Redesigning a nanobody against CymR

The target is the HTH-type transcriptional regulator CymR from Bacillota: MRITQETDYAFRIVSYLAKNEGKVVGASQIAENEGVTKRFTLRILRKLNLAGITDAKRGSKGGYYLKKPKEDITLYDVIVAVDGPIVINRCLQGDDFCTKNKVSEVKNCKFHITLATVQSNIIKMFKNQTIDNFI

The starting binder is a nanobody, numbered sequentially along its chain: QVQLQESGGGLVQPGGSLRLSCAASGSISDILAVGWYRQTPGNQRELVATIDFDDKINYADSLKGRFTISRENAENTVYLQMNSLKPEDTAIYYCKYEYDSDSDGLSDYWGQGTQVTVSS

Backbone model:
């Protein structure tokens, strides 16, 4: 597991919108202020919109804004929107990814159980951090 | 304002082919999506095909396999290749560009339309 460049930029974009809560912000303004190309900014804003984190107002007086309060957006929400759910090991991706154990036996594997606990704790840590803490 | 120039329509026999083109004057970096729509008298415009920002293509289900959308970024032009044309494909075809520009924000621009007639 690693945080991608796209997720890193998404954190910047969401926190910039949080600093401007109550306003709509153009894509070029976001890009310039956060050091991201306009094209990459638009790609991330699309993913954030599909996840219900941001929305857009059309027209010359339009722009982008947070769809949820900044206190309700977690770092995990942003990670999922851009990179999908955190998975730290192949055996946690689905029932048949273990090369040693069949599906019915994986729930008894001590490595699987331990890694599932570690993954759950990582997810909980990101869910405990909201965007308003970073502005 | 973005200016659109459509071409390639006309009269064709059933089973024939046409290639529509639509050139746009706006900045390529501001394009969010491009596409083709069509309209028959008394009806709303209906989707034919789109290419979105990530080059993902969507076609209307009824047109699968017969129409192909593509674009040429160097000329800021979108194309619609229409094969195996049927009388029910007779319509006015419109290109649409969706932009996010500094001056106009999120905005849609439509061509004037080009007539496609498939003789029965």
């Amino acid at each position: 597991m690693r945080i991608t460049q796209e997720t890193d930029y998404a954190f910047r974009i969401v926190s910039y919108l949080a600093k401007n809560e109550g306003k709509v912000v153009g894509a070029s303004q976001i890009a310039e202020n956060e050091g991201v190309t306009k094209r990459f900014t638009l790609r991330i804003l699309r993913k954030l919109n599909l996840a219900g984190i941001t929305d857009a107002k059309r027209g010359s007086k339009g722009g982008y804004y947070l769809k949820k309060p900044k206190e309700d957006i977690t770092l995990y929400d942003v990670i999922v929107a851009v990179d999908g759910p955190i998975v730290i090991n192949r055996c946690l991706q689905g029932d048949d990814f273990c090369t040693k154990n069949k599906v019915s036996e994986v729930k008894n594997c001590k490595f699987h159980i331990t890694l599932a606990t570690v993954q759950s704790n990582i997810i909980k840590m990101f869910k405990n951090q909201t965007i308003d803490n970073f502005i | 304002q973005v200016q659109l120039q459509e071409s390639g329509g006309g009269l064709v026999q059933p089973g024939g082919s046409l290639r529509l083109s639509c050139a746009a004057s706006g900045s390529i970096s501001d394009i969010l999506a491009v596409g083709w729509y069509r309209q028959t008298p008394g009806n709303q415009r209906e989707l034919v095909a789109t290419i979105d920002f990530d080059d993902k293509i969507n076609y209307a289900d009824s047109l699968k396999g017969r129409f192909t959308i593509s674009r040429e970024n160097a000329e800021n032009t979108v194309y619609l290749q229409m094969n195996s044309l049927k009388p029910e494909d007779t319509a006015i075809y419109y290109c649409k560009y969706e932009y996010d520009s500094d001056s106009d924000g999120l905005s849609d621009y439509w061509g004037q339309g080009t007539q496609v007639t498939v003789s029965s």

All structures and binding effects here are model predictions, not experimental findings.

Problem: Assume G105T and L106I go into the starting binder's CDR3. Is binding predicted to drop?

Solution: Yes, sharply, and both swaps are discarded. The binder's G105 only grazes the target's loop at G59 and S60, while L106 packs against target R58 and makes a backbone hydrogen bond with G59. The mutant has no reliable pose. Both new side chains branch close to the backbone, which may disturb that pairing, but neither can be blamed alone.

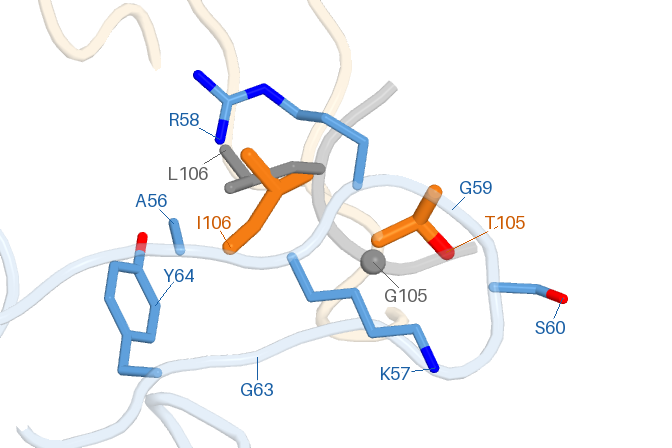
G105T and L106I near target R58, G59 and S60, with old side chains gray, new ones orange and target residues blue. Each close-up shows one of several predicted models, with close polar atoms joined by dashes; some don't hold up in repeat predictions, and the text doesn't count them.

Problem: A colleague thinks A33N, in CDR1, weakens binding. Do the predictions agree?

Solution: No, the mutant is predicted to bind more strongly and becomes the best design so far. Neither alanine nor the more polar asparagine keeps a steady contact with the target, so the contacts don't explain the gain.

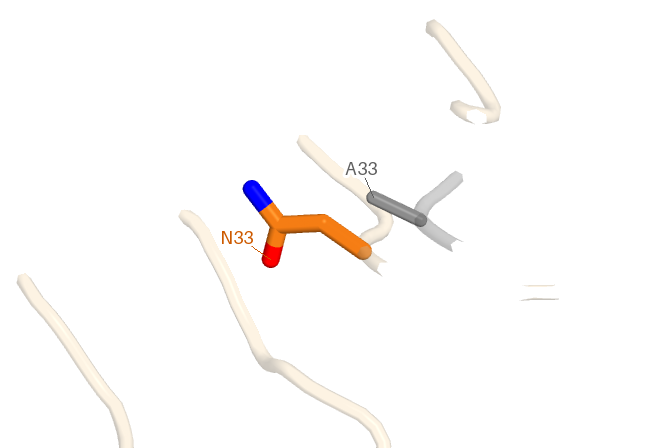
A33N, with no target residue close enough to be drawn.

Problem: Should S29G in CDR1 and S101L in CDR3 go into the next design?

Solution: No, together they are predicted to undermine binding badly. The binder's S29 only brushes target R39 and L42, and its S101 brushes target K38. The mutant cannot be placed with confidence. Glycine could loosen one loop or leucine crowd the other, but such light contacts say little about the cause.

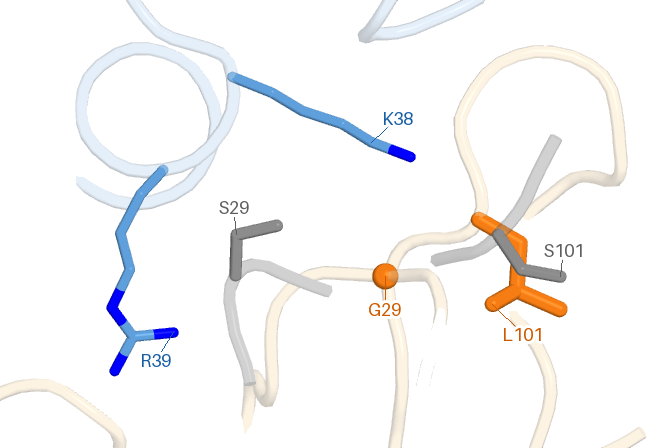
S29G and S101L, overlaid on the earlier pose, near target K38 and R39.

Problem: Do the CDR3 swaps D100S, G105Y and D108E reduce predicted affinity?

Solution: Yes, greatly, so they are left out. The binder's D100 lies against target L42 and Y64 and hydrogen-bonds with Y64 and K38. Its D108 forms a salt bridge with target R58, and G105 sits lightly by the target's loop. No dependable pose remains. Serine may be too small for its site, though any of the swaps could be responsible.

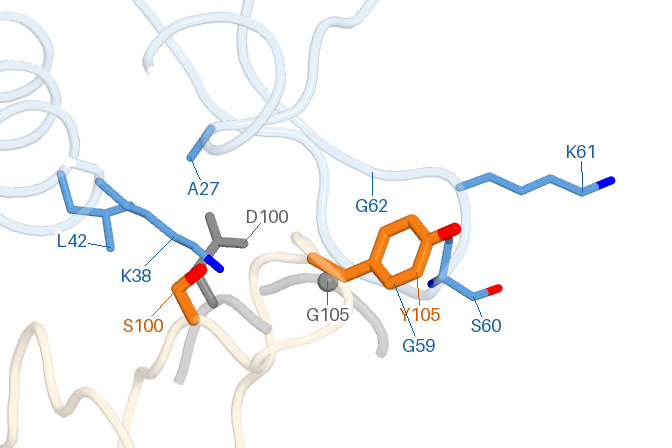
D100S and G105Y near target K38, L42, G59 and S60.

Problem: Were the binder to carry L106D, how would it fare against the best design so far?

Solution: Far worse, by prediction, and leucine stays. The model finds no convincing pose to replace the one with L106 against target R58 and G59. An acid beside arginine sounds attractive, but arginine also has a greasy stem, and covering it with leucine probably helps hold the neighboring backbones together.

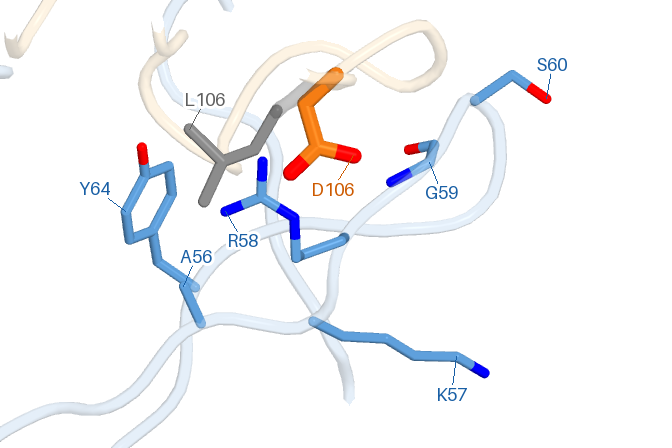
L106D, overlaid on the earlier pose, near target R58 and G59.

Problem: Assume I28Q and S29Y enter CDR1 and D100Y enters CDR3. Is binding predicted to drop?

Solution: No, it is predicted to stay about level, and the best design so far is unchanged. The binder's Y100 packs against target A27, K38, L42 and Y64 and hydrogen-bonds to the backbone of A27. Binder D30 also gains packing on target L42, and binder E98 a salt bridge with target R46.

However, binder I28's backbone hydrogen bond to target R39 disappears, and neither Q28 nor Y29 holds a steady contact. Gains and losses may cancel. Position 100, at least, appears able to take a ring.

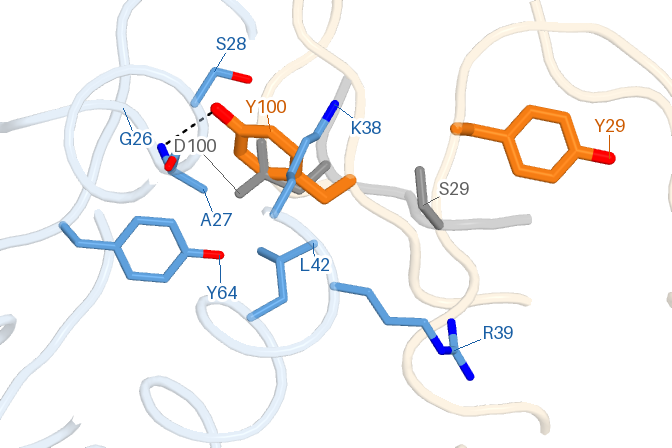
D100Y and S29Y near target A27, K38, R39, L42 and Y64.

Problem: My colleague expects G105R to bind more poorly than the best design so far. Is that the prediction?

Solution: Yes, by a wide margin, and the swap is rejected. Glycine barely meets target G59 and S60, and with arginine there is no trustworthy pose. This face of the target is rich in arginine and lysine, so another long, positive side chain is plausibly unwelcome.

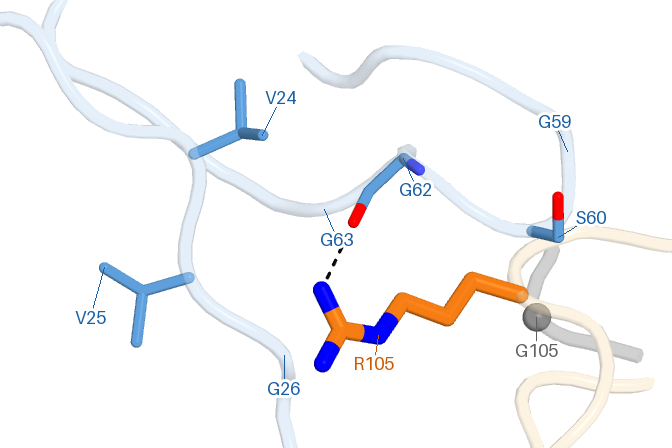
G105R near target G26, G59, S60 and G62.

Problem: Should F53I, in CDR2, go into the next design?

Solution: Yes, it is predicted to boost binding and gives a new best design so far. The binder's F53 rests on R39, L42 and R43 of a target helix. Isoleucine keeps those contacts and adds R46. Its compact, branched shape may fit among the leucine and the arginine stems better than a flat ring does.

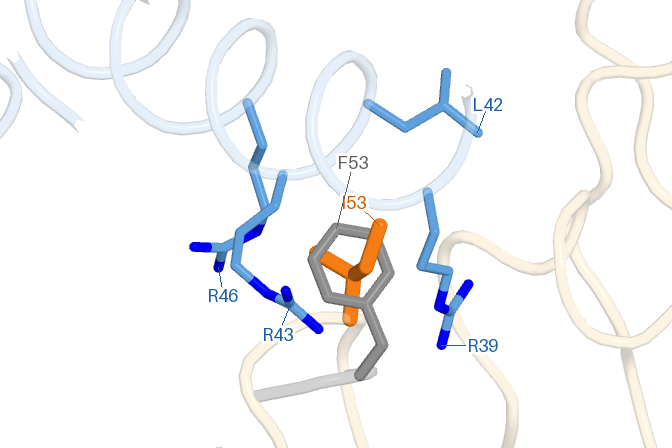
F53I beside target R39, L42, R43 and R46.

Problem: Does D54E, in CDR2, reduce predicted affinity?

Solution: No, it leaves it about the same, and aspartate stays for now. The binder's D54 packs on target R43 and forms salt bridges with R43 and R46. The longer glutamate keeps the R43 contacts but loses the R46 bridge, which suggests that this bridge contributes little.

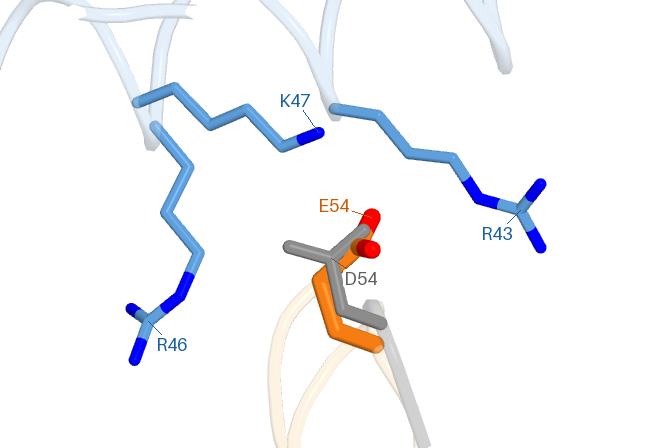
D54E beside target R43, R46 and K47.

Problem: Were the binder to carry L32M in CDR1, with D100H and G105F in CDR3, how would it fare?

Solution: It is predicted to do better, and this mutant becomes the best design so far. Binder M32 keeps leucine's packing on target L42 and extends to R46. H100 retains the packing on target L42 and Y64 and the hydrogen bond to Y64, though not the one to K38. F105 lies against target G59 and S60, where glycine barely reached.

Nearby, binder D30 trades its salt bridge with target K38 for one with R39 and packs on L42, while binder N33 now meets target R46. Binder I28 and I31 lose backbone hydrogen bonds to target R39. Broader packing may explain the gain, but no single swap can take the credit. Position 105 evidently can hold a ring, although the earlier mutant containing G105Y fared badly.

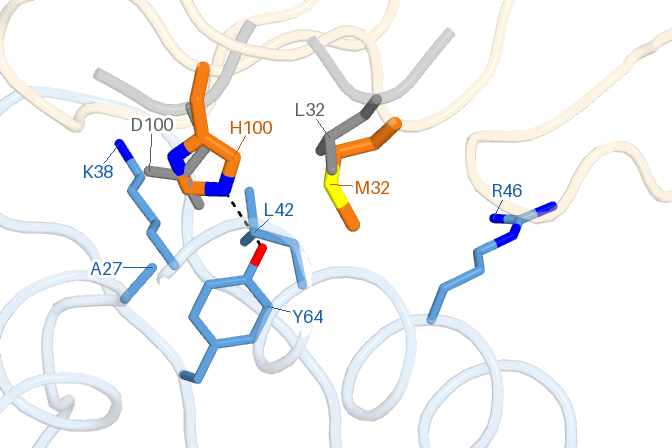
D100H and L32M near target L42, R46 and Y64.

Problem: Assume D104E is introduced in CDR3. Is binding predicted to drop?

Solution: Yes, steeply, so D104 is retained. In the current design this aspartate nestles against target S28, hydrogen-bonds to its side chain and backbone, and forms a salt bridge with target K38. Glutamate yields no reliable pose. The charge is unchanged, so the site probably depends on aspartate's shorter reach.

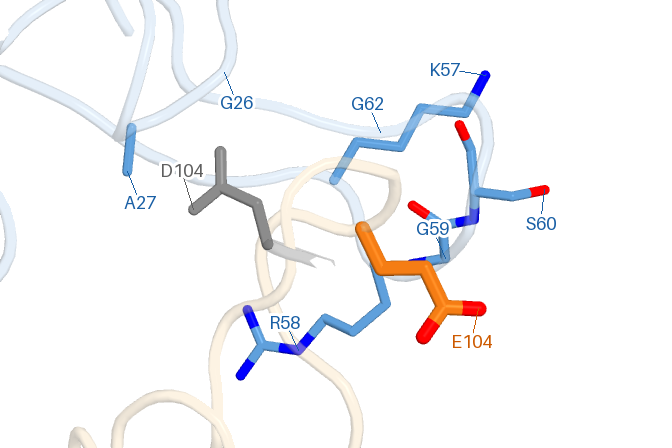
D104E, overlaid on the earlier pose, near target A27, G59 and S60.

Problem: A colleague suspects that I53M, in CDR2, weakens binding. Do the predictions agree?

Solution: They do, with a large predicted loss, and isoleucine stays. Binder I53 fits against target R39, L42, R43 and R46, whereas the methionine mutant has no confident placement. Phenylalanine, isoleucine and methionine are all hydrophobic, so shape likely matters here, and methionine may be too flexible.

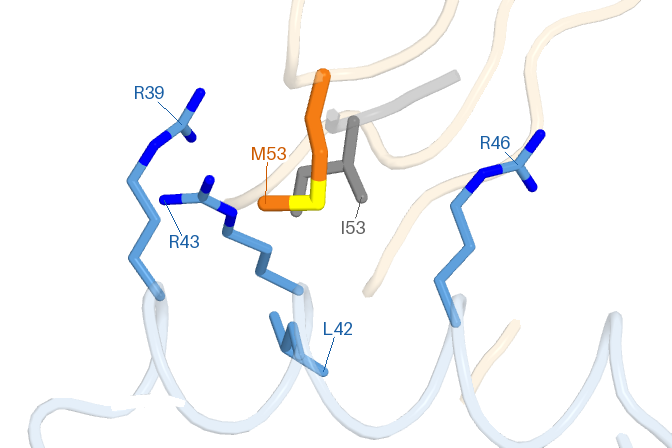
I53M beside target R39, L42, R43 and R46.

Problem: Should D54I, in CDR2, go into the next design?

Solution: No, it is predicted to weaken binding. Binder D54 now forms salt bridges with target R43 and K47, and isoleucine replaces them with packing on R43, R46 and K47. Binder I53 gains a backbone hydrogen bond to target R43, and binder K56 and H100 pack on target L50 and K38 respectively, while binder N33 loses target R46. Despite the added contacts, a bulky hydrophobe may sit poorly among these charged groups.

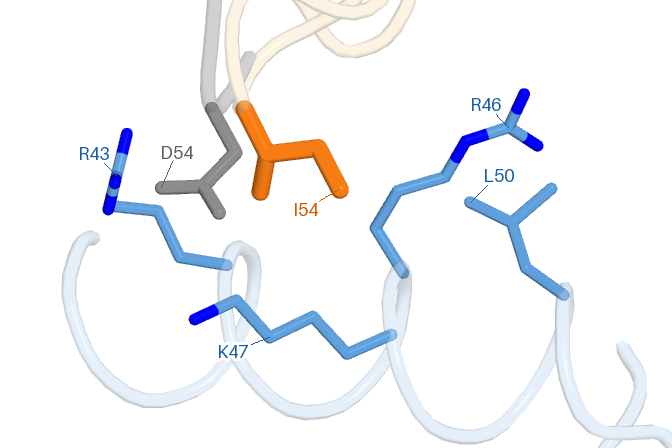
D54I beside target R43, R46, K47 and L50.

Problem: Do D104I and F105S, both in CDR3, reduce predicted affinity?

Solution: Yes, severely, and neither is kept. Isoleucine cannot reproduce binder D104's side-chain bonds with target S28 and K38, and serine lacks the ring that F105 lays on target G59 and S60. Either loss could explain why no dependable pose emerges.

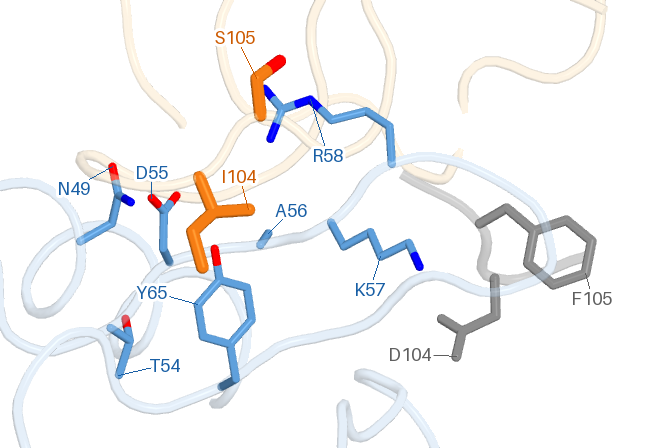
D104I and F105S, overlaid on the earlier pose, near target A56, K57 and R58.

Problem: Were the binder to carry H100S in CDR3, how would it fare against the best design so far?

Solution: The prediction is far worse, so histidine stays. Binder H100 packs on target L42 and Y64 and hydrogen-bonds to Y64, and the serine mutant has no convincing pose. Aspartate, tyrosine and histidine have all been accommodated here, while both mutants with serine fare badly. The site seems to need a polar group with more reach and bulk.

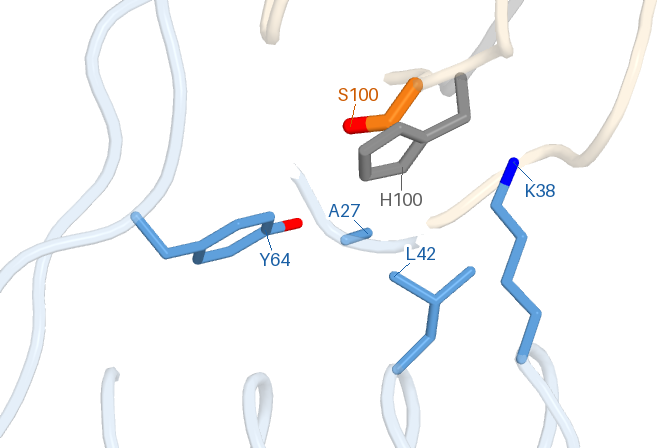
H100S, overlaid on the earlier pose, near target K38, L42 and Y64.

Problem: Assume D54S enters CDR2 and S107Y enters CDR3. Is binding predicted to drop?

Solution: No, it is predicted to rise, making this the best design so far. Binder S54 gives up aspartate's salt bridges and only grazes target R43 and K47. Meanwhile Y107 packs on target G59, where serine merely brushed R58. Either swap could be behind the gain. Since serine is accepted at 54, the trouble with isoleucine was probably its bulk or greasiness more than the missing charge.

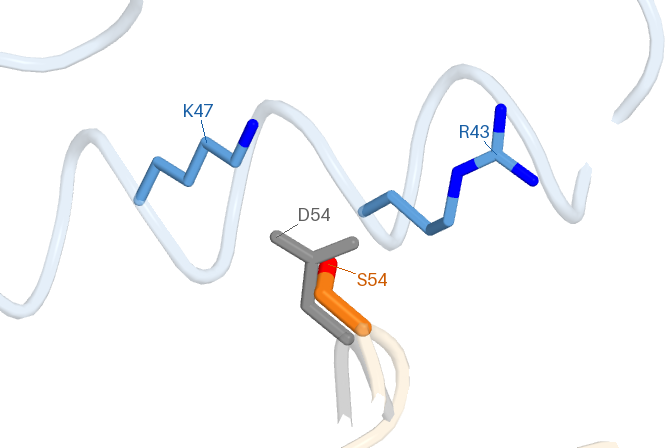
D54S beside target R43 and K47.

Problem: My colleague expects M32S in CDR1, with F105L and Y107S in CDR3, to bind more poorly. Is that the prediction?

Solution: Yes, much more poorly, and all are discarded. Binder M32 covers target L42 and R46, F105 covers target G59 and S60, and Y107 also rests on G59. Each swap shrinks a packing side chain, and no reliable pose survives. Lost surface is a likely cause, though the swaps cannot be judged separately.

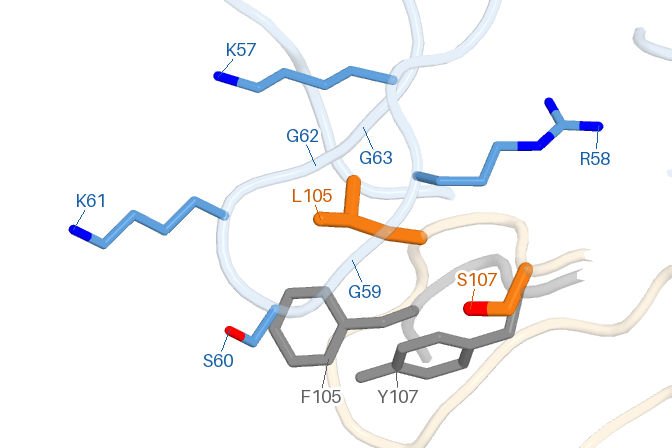
F105L and Y107S, overlaid on the earlier pose, near target R58, G59 and S60.

Problem: Should S29T, in CDR1, go into the next design?

Solution: It is optional, since predicted binding is about the same, and serine is kept. Both residues barely reach target K38, so threonine's extra methyl group appears to have little to do.

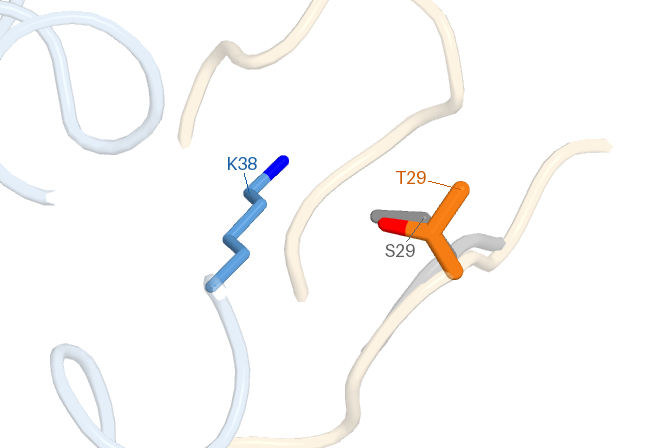
S29T near target K38.

The best design overall carries L32M, A33N, F53I, D54S, D100H, G105F and S107Y. It has a confidently modelled interface and is predicted to bind far better than the starting nanobody.

Its sequence is: QVQLQESGGGLVQPGGSLRLSCAASGSISDIMNVGWYRQTPGNQRELVATIDISDKINYADSLKGRFTISRENAENTVYLQMNSLKPEDTAIYYCKYEYHSDSDFLYDYWGQGTQVTVSS

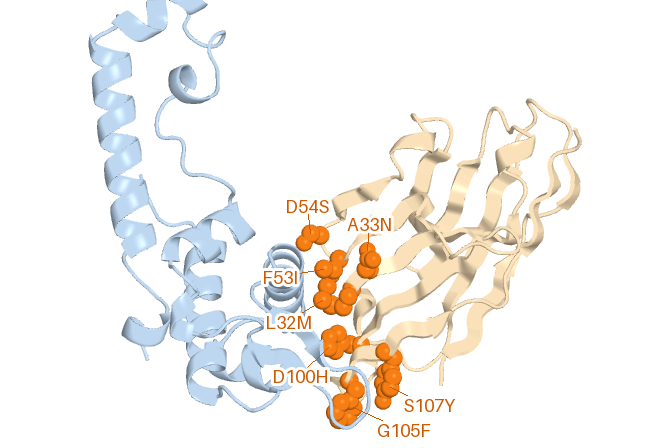
The final complex, with the target pale blue, the binder pale orange and the side chains that differ from the start as orange spheres.

So what does CymR want from a binder? Along the target helix bearing L42 and R46, the predictions favor well-fitted packing from isoleucine at binder position 53 and methionine at 32, with asparagine at 33. Position 100 suits a polar side chain large enough to meet target L42 and Y64, with histidine in the best design. At the target's R58 to S60 loop, they favor leucine at binder position 106, with its backbone hydrogen bond, flanked by rings at 105 and 107, although those rings only ever arrived alongside other swaps.

Acidic residues complement this positive surface. Binder D30 pairs with target R39, D52 with R46, and E98 and D108 with R58, while the short D104 links target A27, S28 and K38. Charge is not needed everywhere, as serine serves at binder position 54. The predictions argue against methionine at 53, isoleucine at 54, serine at 100, glutamate at 104, arginine at 105 and aspartate at 106, and against shrinking the packing residues at 32, 105 and 107 together.